# Tuning a minibinder against ATP phosphoribosyltransferase

The starting design is a 71-residue minibinder whose first strand pairs with a target strand at Asp18, Val19 and Ile21. Its first helix rests Leu6, Ile10 and Phe14 against a target helix, while its loops form salt bridges to target Asp25 and Arg146. The target is ATP phosphoribosyltransferase from Pseudomonadota, possibly a single domain of it. All structures and binding outcomes here are computed, not measured.

Target sequence: MILRGSDVPTYVRHGAADVGIAGKDMLLEFGGEGIYEPLDLGIARCRLMTAGPAADPTEDGGLRRVRVATKFMNVARAHYARKGLHADLIKLYGSMELAPLMGLADEIVDIVDTGKTLAENGMVPRELIADISSRLIVNKASMRTRHASVQTLVEALTAAVKAAGL

Starting design: MTKEQLRKLIKIIFEALLEFQEKNPDMKPAFIIKISDDGKLYLYQLGDNGVYKAYVIDLKTGKVEEIEEKR

Folding the sequences together gives this model.
Amino acid sequence: MILRGSDVPTYVRHGAADVGIAGKDMLLEFGGEGIYEPLDLGIARCRLMTAGPAADPTEDGGLRRVRVATKFMNVARAHYARKGLHADLIKLYGSMELAPLMGLADEIVDIVDTGKTLAENGMVPRELIADISSRLIVNKASMRTRHASVQTLVEALTAAVKAAGL
Amino acid sequence: MTKEQLRKLIKIIFEALLEFQEKNPDMKPAFIIKISDDGKLYLYQLGDNGVYKAYVIDLKTGKVEEIEEKR
């Protein structure tokens, strides 16, 4: 069986796993259907942001086409739709900061921790989309069919996180 | 599962999460927990290319064994 971190929400939604731990960035991209998110573990904190070249004055007015490189296609689609911008989304799996340098995109949507990699490539973070941390997730059906075991685990994890100050 | 067994399980999970994050600061920890009808709990720690580590925990005894996961 091949399991990847990006597959965790899928495994939990469909009941192949009763409980999972995944980053909020993956959960936002995946969507919350079929999943209960009872606990923020408070670790692996970062920010999901838009970013682009420091010298780009074209964000004004919201009337242009924007080429956007990201692995977060659903998040980006929703973000630019809320702004009323037409966005041509280009899916990449990594190294998003290179896309504007190579002429592939005008902006990116990506995880930003310190911003050092962006700055080294002449880029700045622009808009905060979400604060990200690791989240506990539970299959909604498992809360009903395996209730005692699942609930005991969730309550114990919740208490341990609170005791640890996370 | 007793409260003591549960505390031990939670400690294992948090230690694994912290260790993973320290060794992989550019990655986010990802786990799958499956509770089986056979009285065992399966914990899979995931990486970018599959299972990084896997454990089986006997919920009645608290015995923890690391297992290898195959494709």

Residues belong to the binder unless identified as the target's. Each design is built from and compared with the current lead, initially the starting design.

## L46I/E69I

Leu46, on the second strand, touches target Leu3, Arg4, Gly5 and Val8; loop residue Glu69 has no lasting contact. Does L46I/E69I weaken or strengthen predicted binding?

Neither; it holds about steady, and the lead is unchanged. Ile46 keeps only target Leu3 and Arg4, suggesting that this hydrophobic contact has some slack.

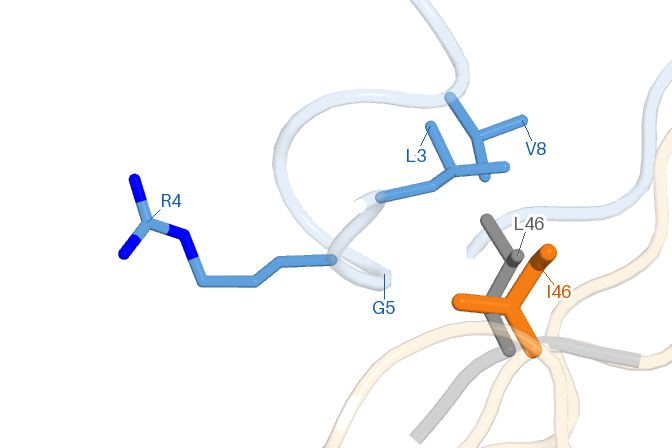
L46I beside target Leu3, Arg4, Gly5 and Val8, with the old side chain gray, the new one orange and target residues blue. Here and below, any dashes link polar atoms that lie close in one sampled model; the description keeps to bonds found in a majority of the models.

## D37N/Y44P

Asp37 makes the loop salt bridge to target Arg146, while Tyr44, on the second strand, has no steady target contact. Is D37N/Y44P predicted to be a stronger binder or a weaker one?

A weaker one, with no reliable bound position. Asparagine removes the charge and proline can disrupt a strand, so either could be responsible.

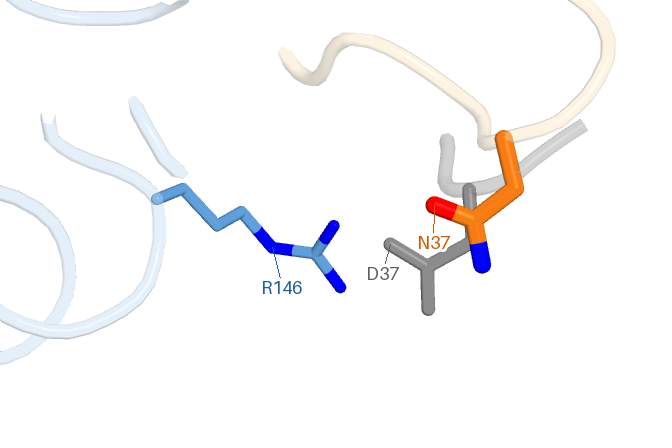
D37N near target Arg146, with the variant laid onto the earlier design's pose.

## Q21R/K28R

Helix residue Gln21 rests on target Ala44, and loop residue Lys28 pairs with target Asp25. Does Q21R/K28R make the modelled binder less sticky?

No, about equally sticky, so the lead stays. Arg21 only grazes target Ala44, while Arg28 preserves the salt bridge, probably serving much as lysine does.

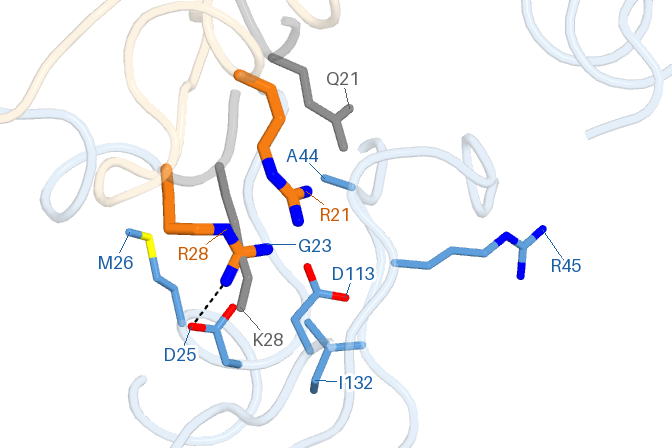
Q21R and K28R with target residues including Asp25 and Ala44.

## I32V/K34S

On the first strand, Ile32 nestles against target Leu3, Val8 and Ala17, and Lys34 hydrogen-bonds to the backbone of target Gly15. True or false: I32V/K34S is predicted to bind less well than the current lead?

True, and no dependable pose emerges. Both side chains are shorter and may fail to reach their partners, though their effects cannot be separated.

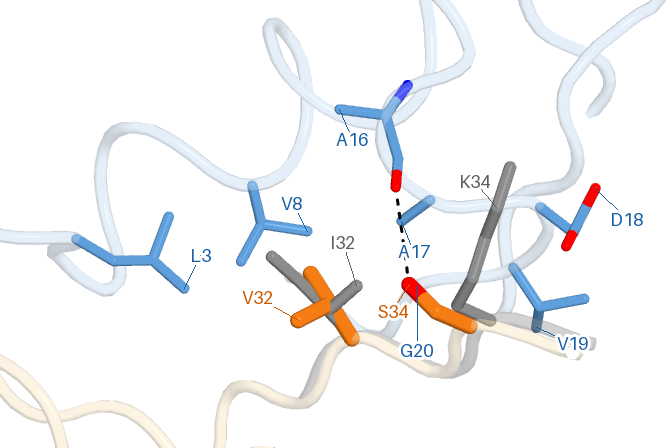
I32V and K34S near target Leu3, Val8, Ala17 and Asp18.

## Q21I

Gln21 lies against target Ala44. Does Q21I give a better or a worse predicted binder?

Neither; it is comparable and is not kept. The isoleucine contacts target Ile43, and the Asp48 backbone gains a hydrogen bond to target Arg4. One small packing contact seems to replace another.

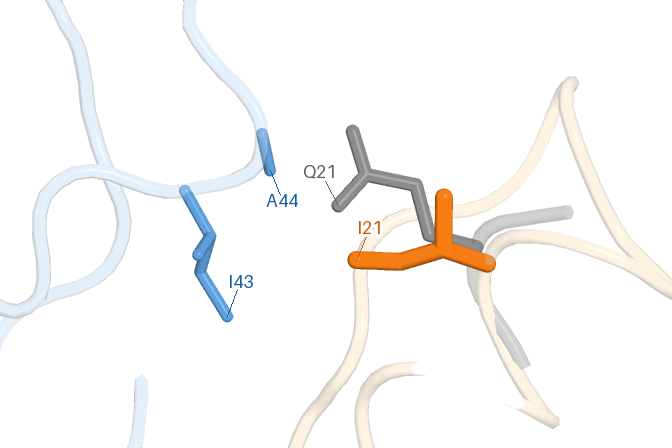
Q21I beside target Ile43 and Ala44.

## K28S/Y52E

Lys28 holds its salt bridge to target Asp25; Tyr52, on the third strand, makes no regular target contact. Does K28S/Y52E weaken or strengthen computed binding?

It strengthens it greatly, and this design becomes the current lead. Ser28 hydrogen-bonds to target Ser134 and the backbone of target Gly23, while Gln21 loses its packing against target Ala44. A short hydroxyl side chain may suit this polar spot better than a flexible lysine, although Glu52 could also contribute.

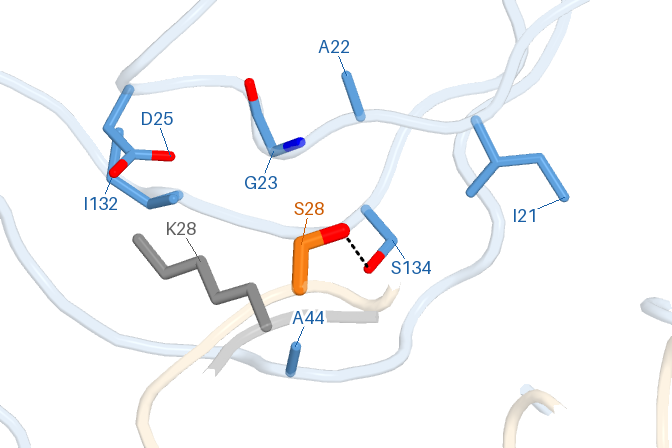
K28S among target residues including Gly23, Asp25 and Ser134.

## L6A/I10L

Between the helices, Leu6 touches target Thr152 and Ala156, and Ile10 touches target Ala156 and Leu157. Which describes L6A/I10L in the prediction, a stronger binder or a weaker one?

A much weaker one. Ala6 retains only target Ala156, Leu10 moves to target Ala160 and Val161, and Phe14 loses those same partners. The altered side chains appear to shift the helix along the target, and new contacts from Met1, Leu9 and Ile13 do not compensate.

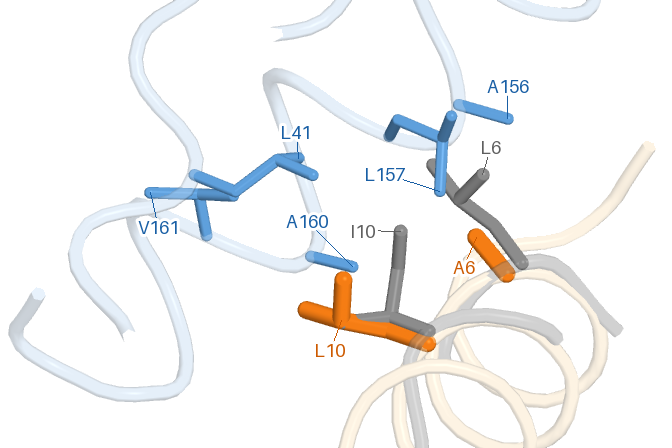
L6A and I10L near target Ala156, Leu157, Ala160 and Val161, with the old binder laid onto the new pose.

## G47A

Loop residue Gly47 shares a backbone hydrogen bond with target Gly5. Is G47A expected to make the binder less sticky?

No, about as sticky, and the lead keeps glycine. The bond survives and Val51 gains contact with target Leu3, so a methyl group seems tolerable in this setting.

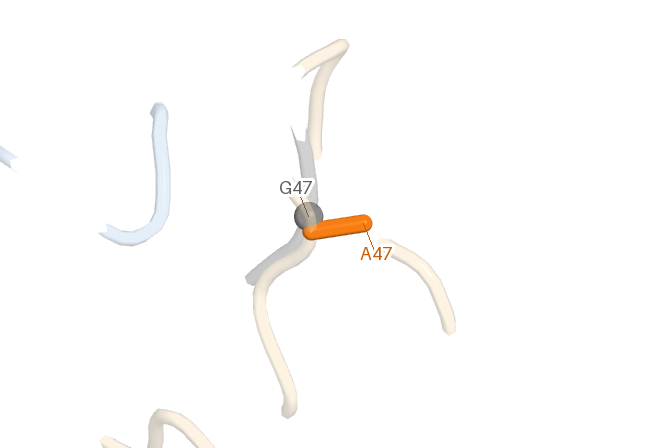
G47A, with no target residue close enough to draw.

## Q21M

Gln21 now only brushes target Ile43 and Ala44. True or false: Q21M lowers predicted binding?

True, by a wide margin. Met21 settles on target Ala44, but Ser28 loses both hydrogen bonds and Pro29 leaves target Ile43. Since arginine and isoleucine are tolerated here alongside Lys28, the cost may lie in disturbing the Ser28 loop.

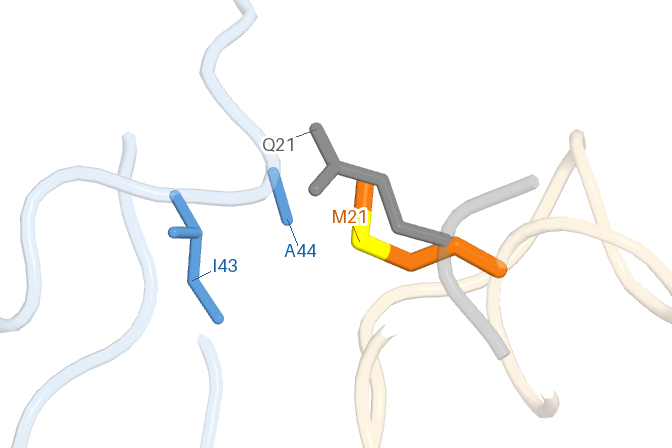
Q21M beside target Ile43 and Ala44.

## D48E

Loop residue Asp48 skims target Ile2 and Arg4. Does D48E make a better or a worse binder in the model?

Neither; it stays comparable and is not carried forward. Glu48 hardly reaches target Arg4, and keeping the same charge at the interface's edge probably changes little.

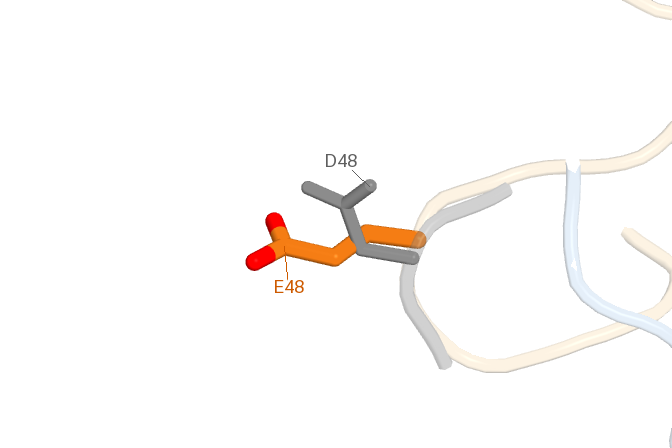
D48E, with no target residue near enough to show.

## L6Y/F31W

Leu6 contacts target Thr152 and Ala156, while Phe31, on the first strand, lies against target Ile21 and pairs with its backbone. Does L6Y/F31W weaken or strengthen predicted binding?

It strengthens it, giving a new lead. Tyr6 rests on target Ser149 and Thr152 and hydrogen-bonds to the former's backbone; Trp31 keeps the phenylalanine's contacts. Ile10 gains target Leu153 and Phe14 gains target Ala164, though Leu17 and Ile33 lose some packing. The larger aromatics may fill the interface better, but neither can be credited alone.

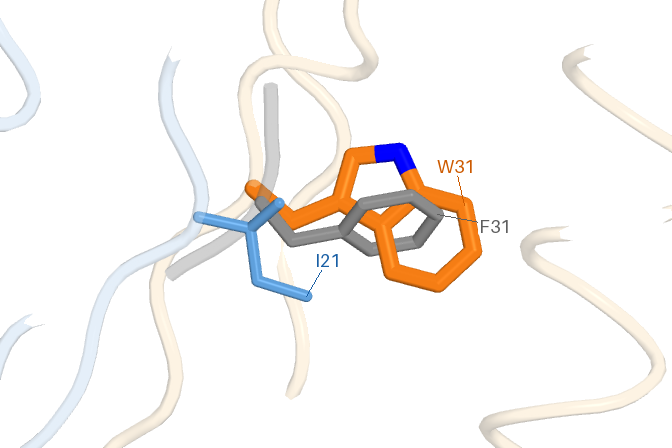
F31W against target Ile21.

## L17I

Helix residue Leu17 also presses against target Ile21. Is the L17I design a stronger or a weaker predicted binder than the current lead?

A far weaker one. Ile17 scarcely meets target Ile21 and Ile43, Phe14 loses target Ala164, and Ser28 loses its bond to target Ser134. Isoleucine branches closer to the backbone, which may spoil the fit despite its equal size.

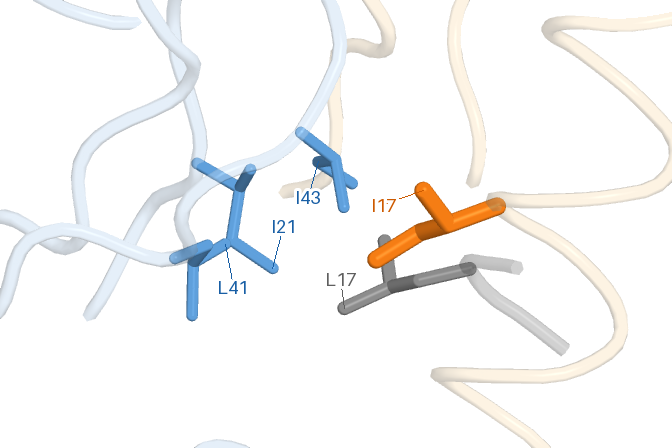
L17I near target Ile21, Leu41 and Ile43.

## L46R

Leu46 covers target Leu3, Arg4 and Gly5. With L46R, does the modelled binder become less sticky?

Yes, much less, and it cannot be placed with confidence. Given that isoleucine is tolerated, the likely trouble is a long, positive side chain on a partly hydrophobic patch beside target Arg4.

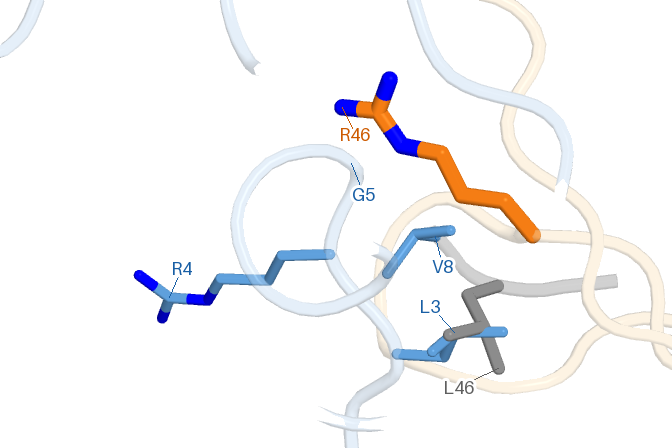
L46R with target Leu3, Arg4, Gly5 and Val8.

## I10R/F14H

Ile10 sits on target Leu153, Ala156 and Leu157, and Phe14 on target Leu157, Ala160, Val161, Ala164 and Leu166. True or false: I10R/F14H falls short of the current lead in computed binding?

True. Arg10 contacts target Ala159 instead, while His14 touches target Ala160, Ala163 and Ala164 and hydrogen-bonds to the backbone of target Ala160. Leu17 loses target Ile21. These polar replacements probably suit the hydrophobic face poorly.

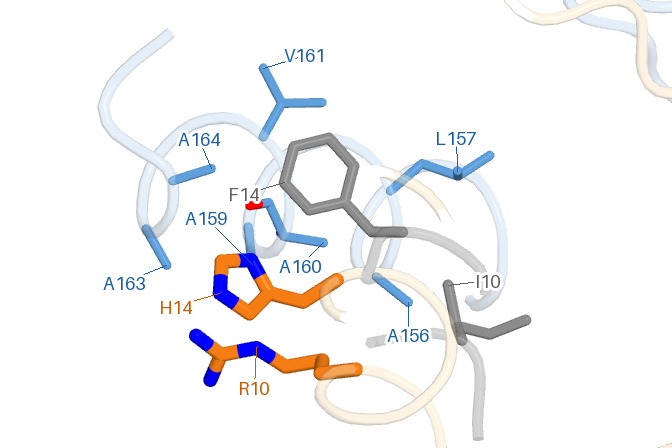
I10R and F14H along target residues including Leu157, Ala159, Ala160 and Ala164.

## D37N

Asp37 still forms its salt bridge with target Arg146. Does D37N alone yield a better or a worse predicted binder?

A far worse one. Asn37 hydrogen-bonds to target Arg146, but Ser28 loses both hydrogen bonds and Gln21 leaves target Ile43. The charge pair appears to anchor the binder in a way that a neutral amide cannot.

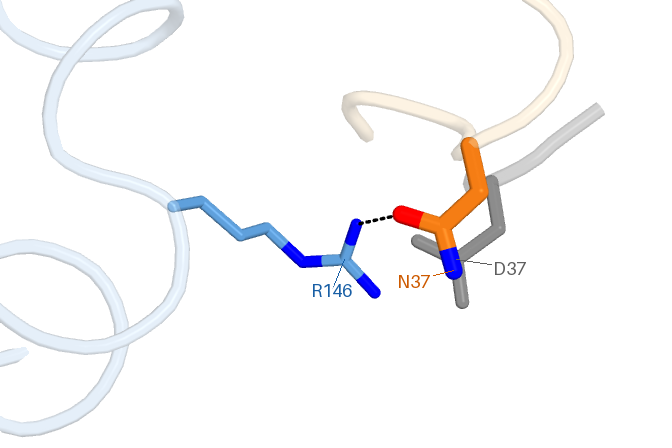
D37N beside target Arg146.

## E22D

Glu22, on the first helix, has no persistent target contact. Does E22D weaken or strengthen modelled binding?

It strengthens it, and the design becomes the current lead. Asp22 has no steady contact either. Lys34 gains packing with target Ala17 and Ile33 loses packing with target Val19, but the contacts do not explain the improvement.

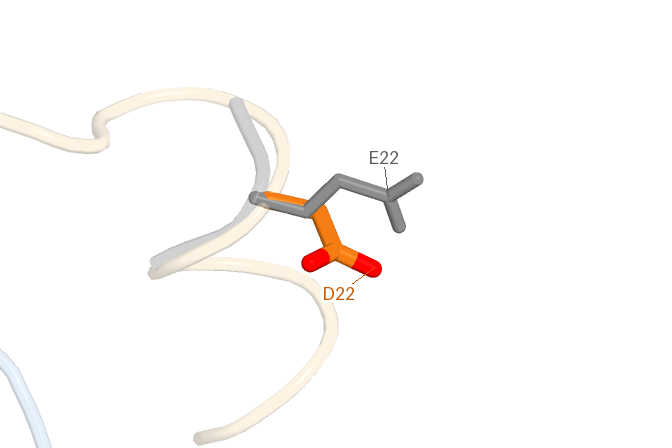
E22D, with no target residue within drawing distance.

## P25K/W31F

Loop residue Pro25 has no steady target partner, while Trp31 meets target Ile21 through both ring and backbone. Is P25K/W31F expected to be a stronger binder or a weaker one?

A much weaker one. Lys25 only grazes target Ala44 and Arg45, and Phe31 keeps the tryptophan's contacts. Phe14 loses target Leu157, and Gln21 loses a hydrogen bond to the backbone of target Ala44. A looser loop, a smaller ring or both could be the cause.

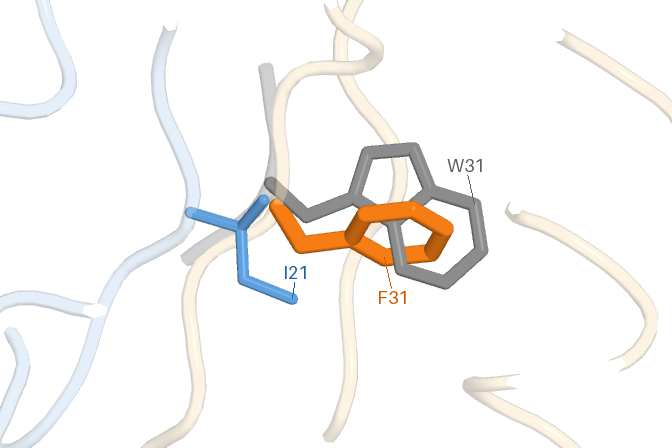
W31F against target Ile21.

## L18R/I32L

Helix residue Leu18 lightly touches target Ile43 and Leu166, and Ile32 fits against target Val8, Tyr11 and Ala17. Does L18R/I32L reduce predicted stickiness?

Yes. Arg18 leans on target Leu166 and Leu32 keeps the same partners, but Tyr6 trades target Ser149, hydrogen bond included, for target Leu153 and Ala156. A charge beside hydrophobic residues may nudge the helix, though the new shape at position 32 could also matter.

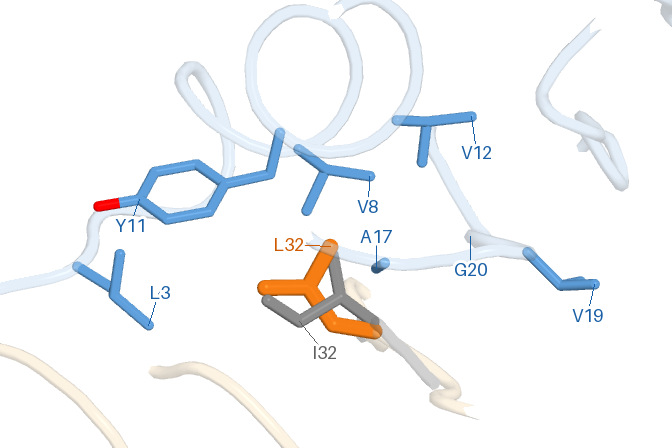
I32L among target residues including Val8, Tyr11 and Ala17.

## W31F/G47A

Trp31 lies on target Ile21, and Gly47 bonds to the backbone of target Gly5. True or false: W31F/G47A is predicted to bind less well than the current lead?

True, far less well. Phe31 holds on to target Ile21, but Ala47 lacks the backbone bond, Tyr6 loses target Ser149 and Ile10 loses target Leu153. Both designs containing W31F fare poorly, which hints that tryptophan matters, although alanine may be less welcome here than in the earlier lead.

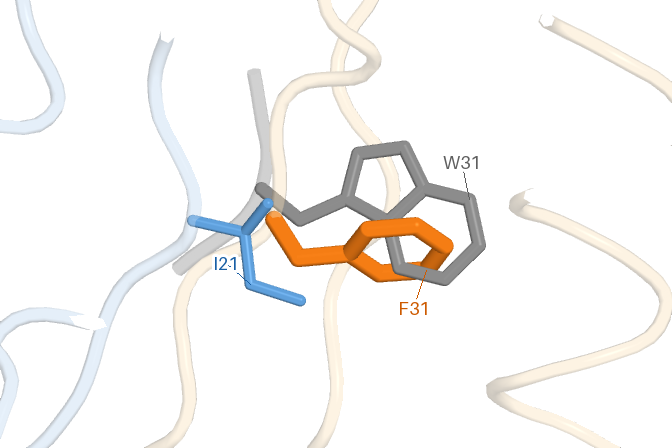
W31F beside target Ile21.

## Which design comes out ahead?

The best is the E22D design, which carries L6Y/E22D/K28S/F31W/Y52E relative to the start. It is predicted to bind far better than the starting design, and its interface is modelled with confidence.

Final design: MTKEQYRKLIKIIFEALLEFQDKNPDMSPAWIIKISDDGKLYLYQLGDNGVEKAYVIDLKTGKVEEIEEKR

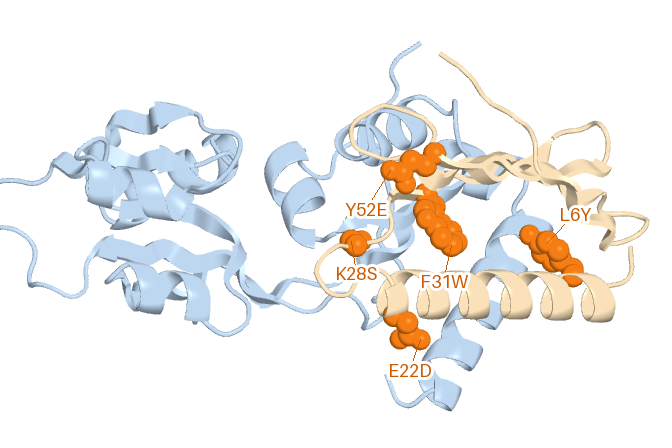
The whole final complex, with the target pale blue, the binder pale orange and side chains that differ from the start as orange spheres.

## What does this target want from a binder?

The predictions favor a strand that pairs with target Asp18, Val19 and Ile21 through the backbone at positions 31, 33 and 35. Beside it they favor a hydrophobic helix face, with Ile10 and Phe14 around target Leu157 and Leu17 on target Ile21. Tyrosine at 6 and tryptophan at 31 are favored as a pair, while hydrophobic side chains at 32 and 46 cover the target's N-terminal region.

Around this core, the predictions favor a negative charge at 37 for target Arg146 and a serine at 28 that reaches target Gly23 and Ser134, though that serine arrives together with Glu52. The best design also keeps Lys34 against target Asp18 and Gly47 against target Gly5. Aspartate at 22 helps for reasons the contacts do not reveal.

The predictions disfavor isoleucine at 17, methionine at 21, asparagine at 37 and arginine at 46, each tested alone. Paired substitutions add less certain warnings against shrinking 6, 31, 32 or 34, putting polar or charged residues on the helix's hydrophobic face, and placing proline in the second strand.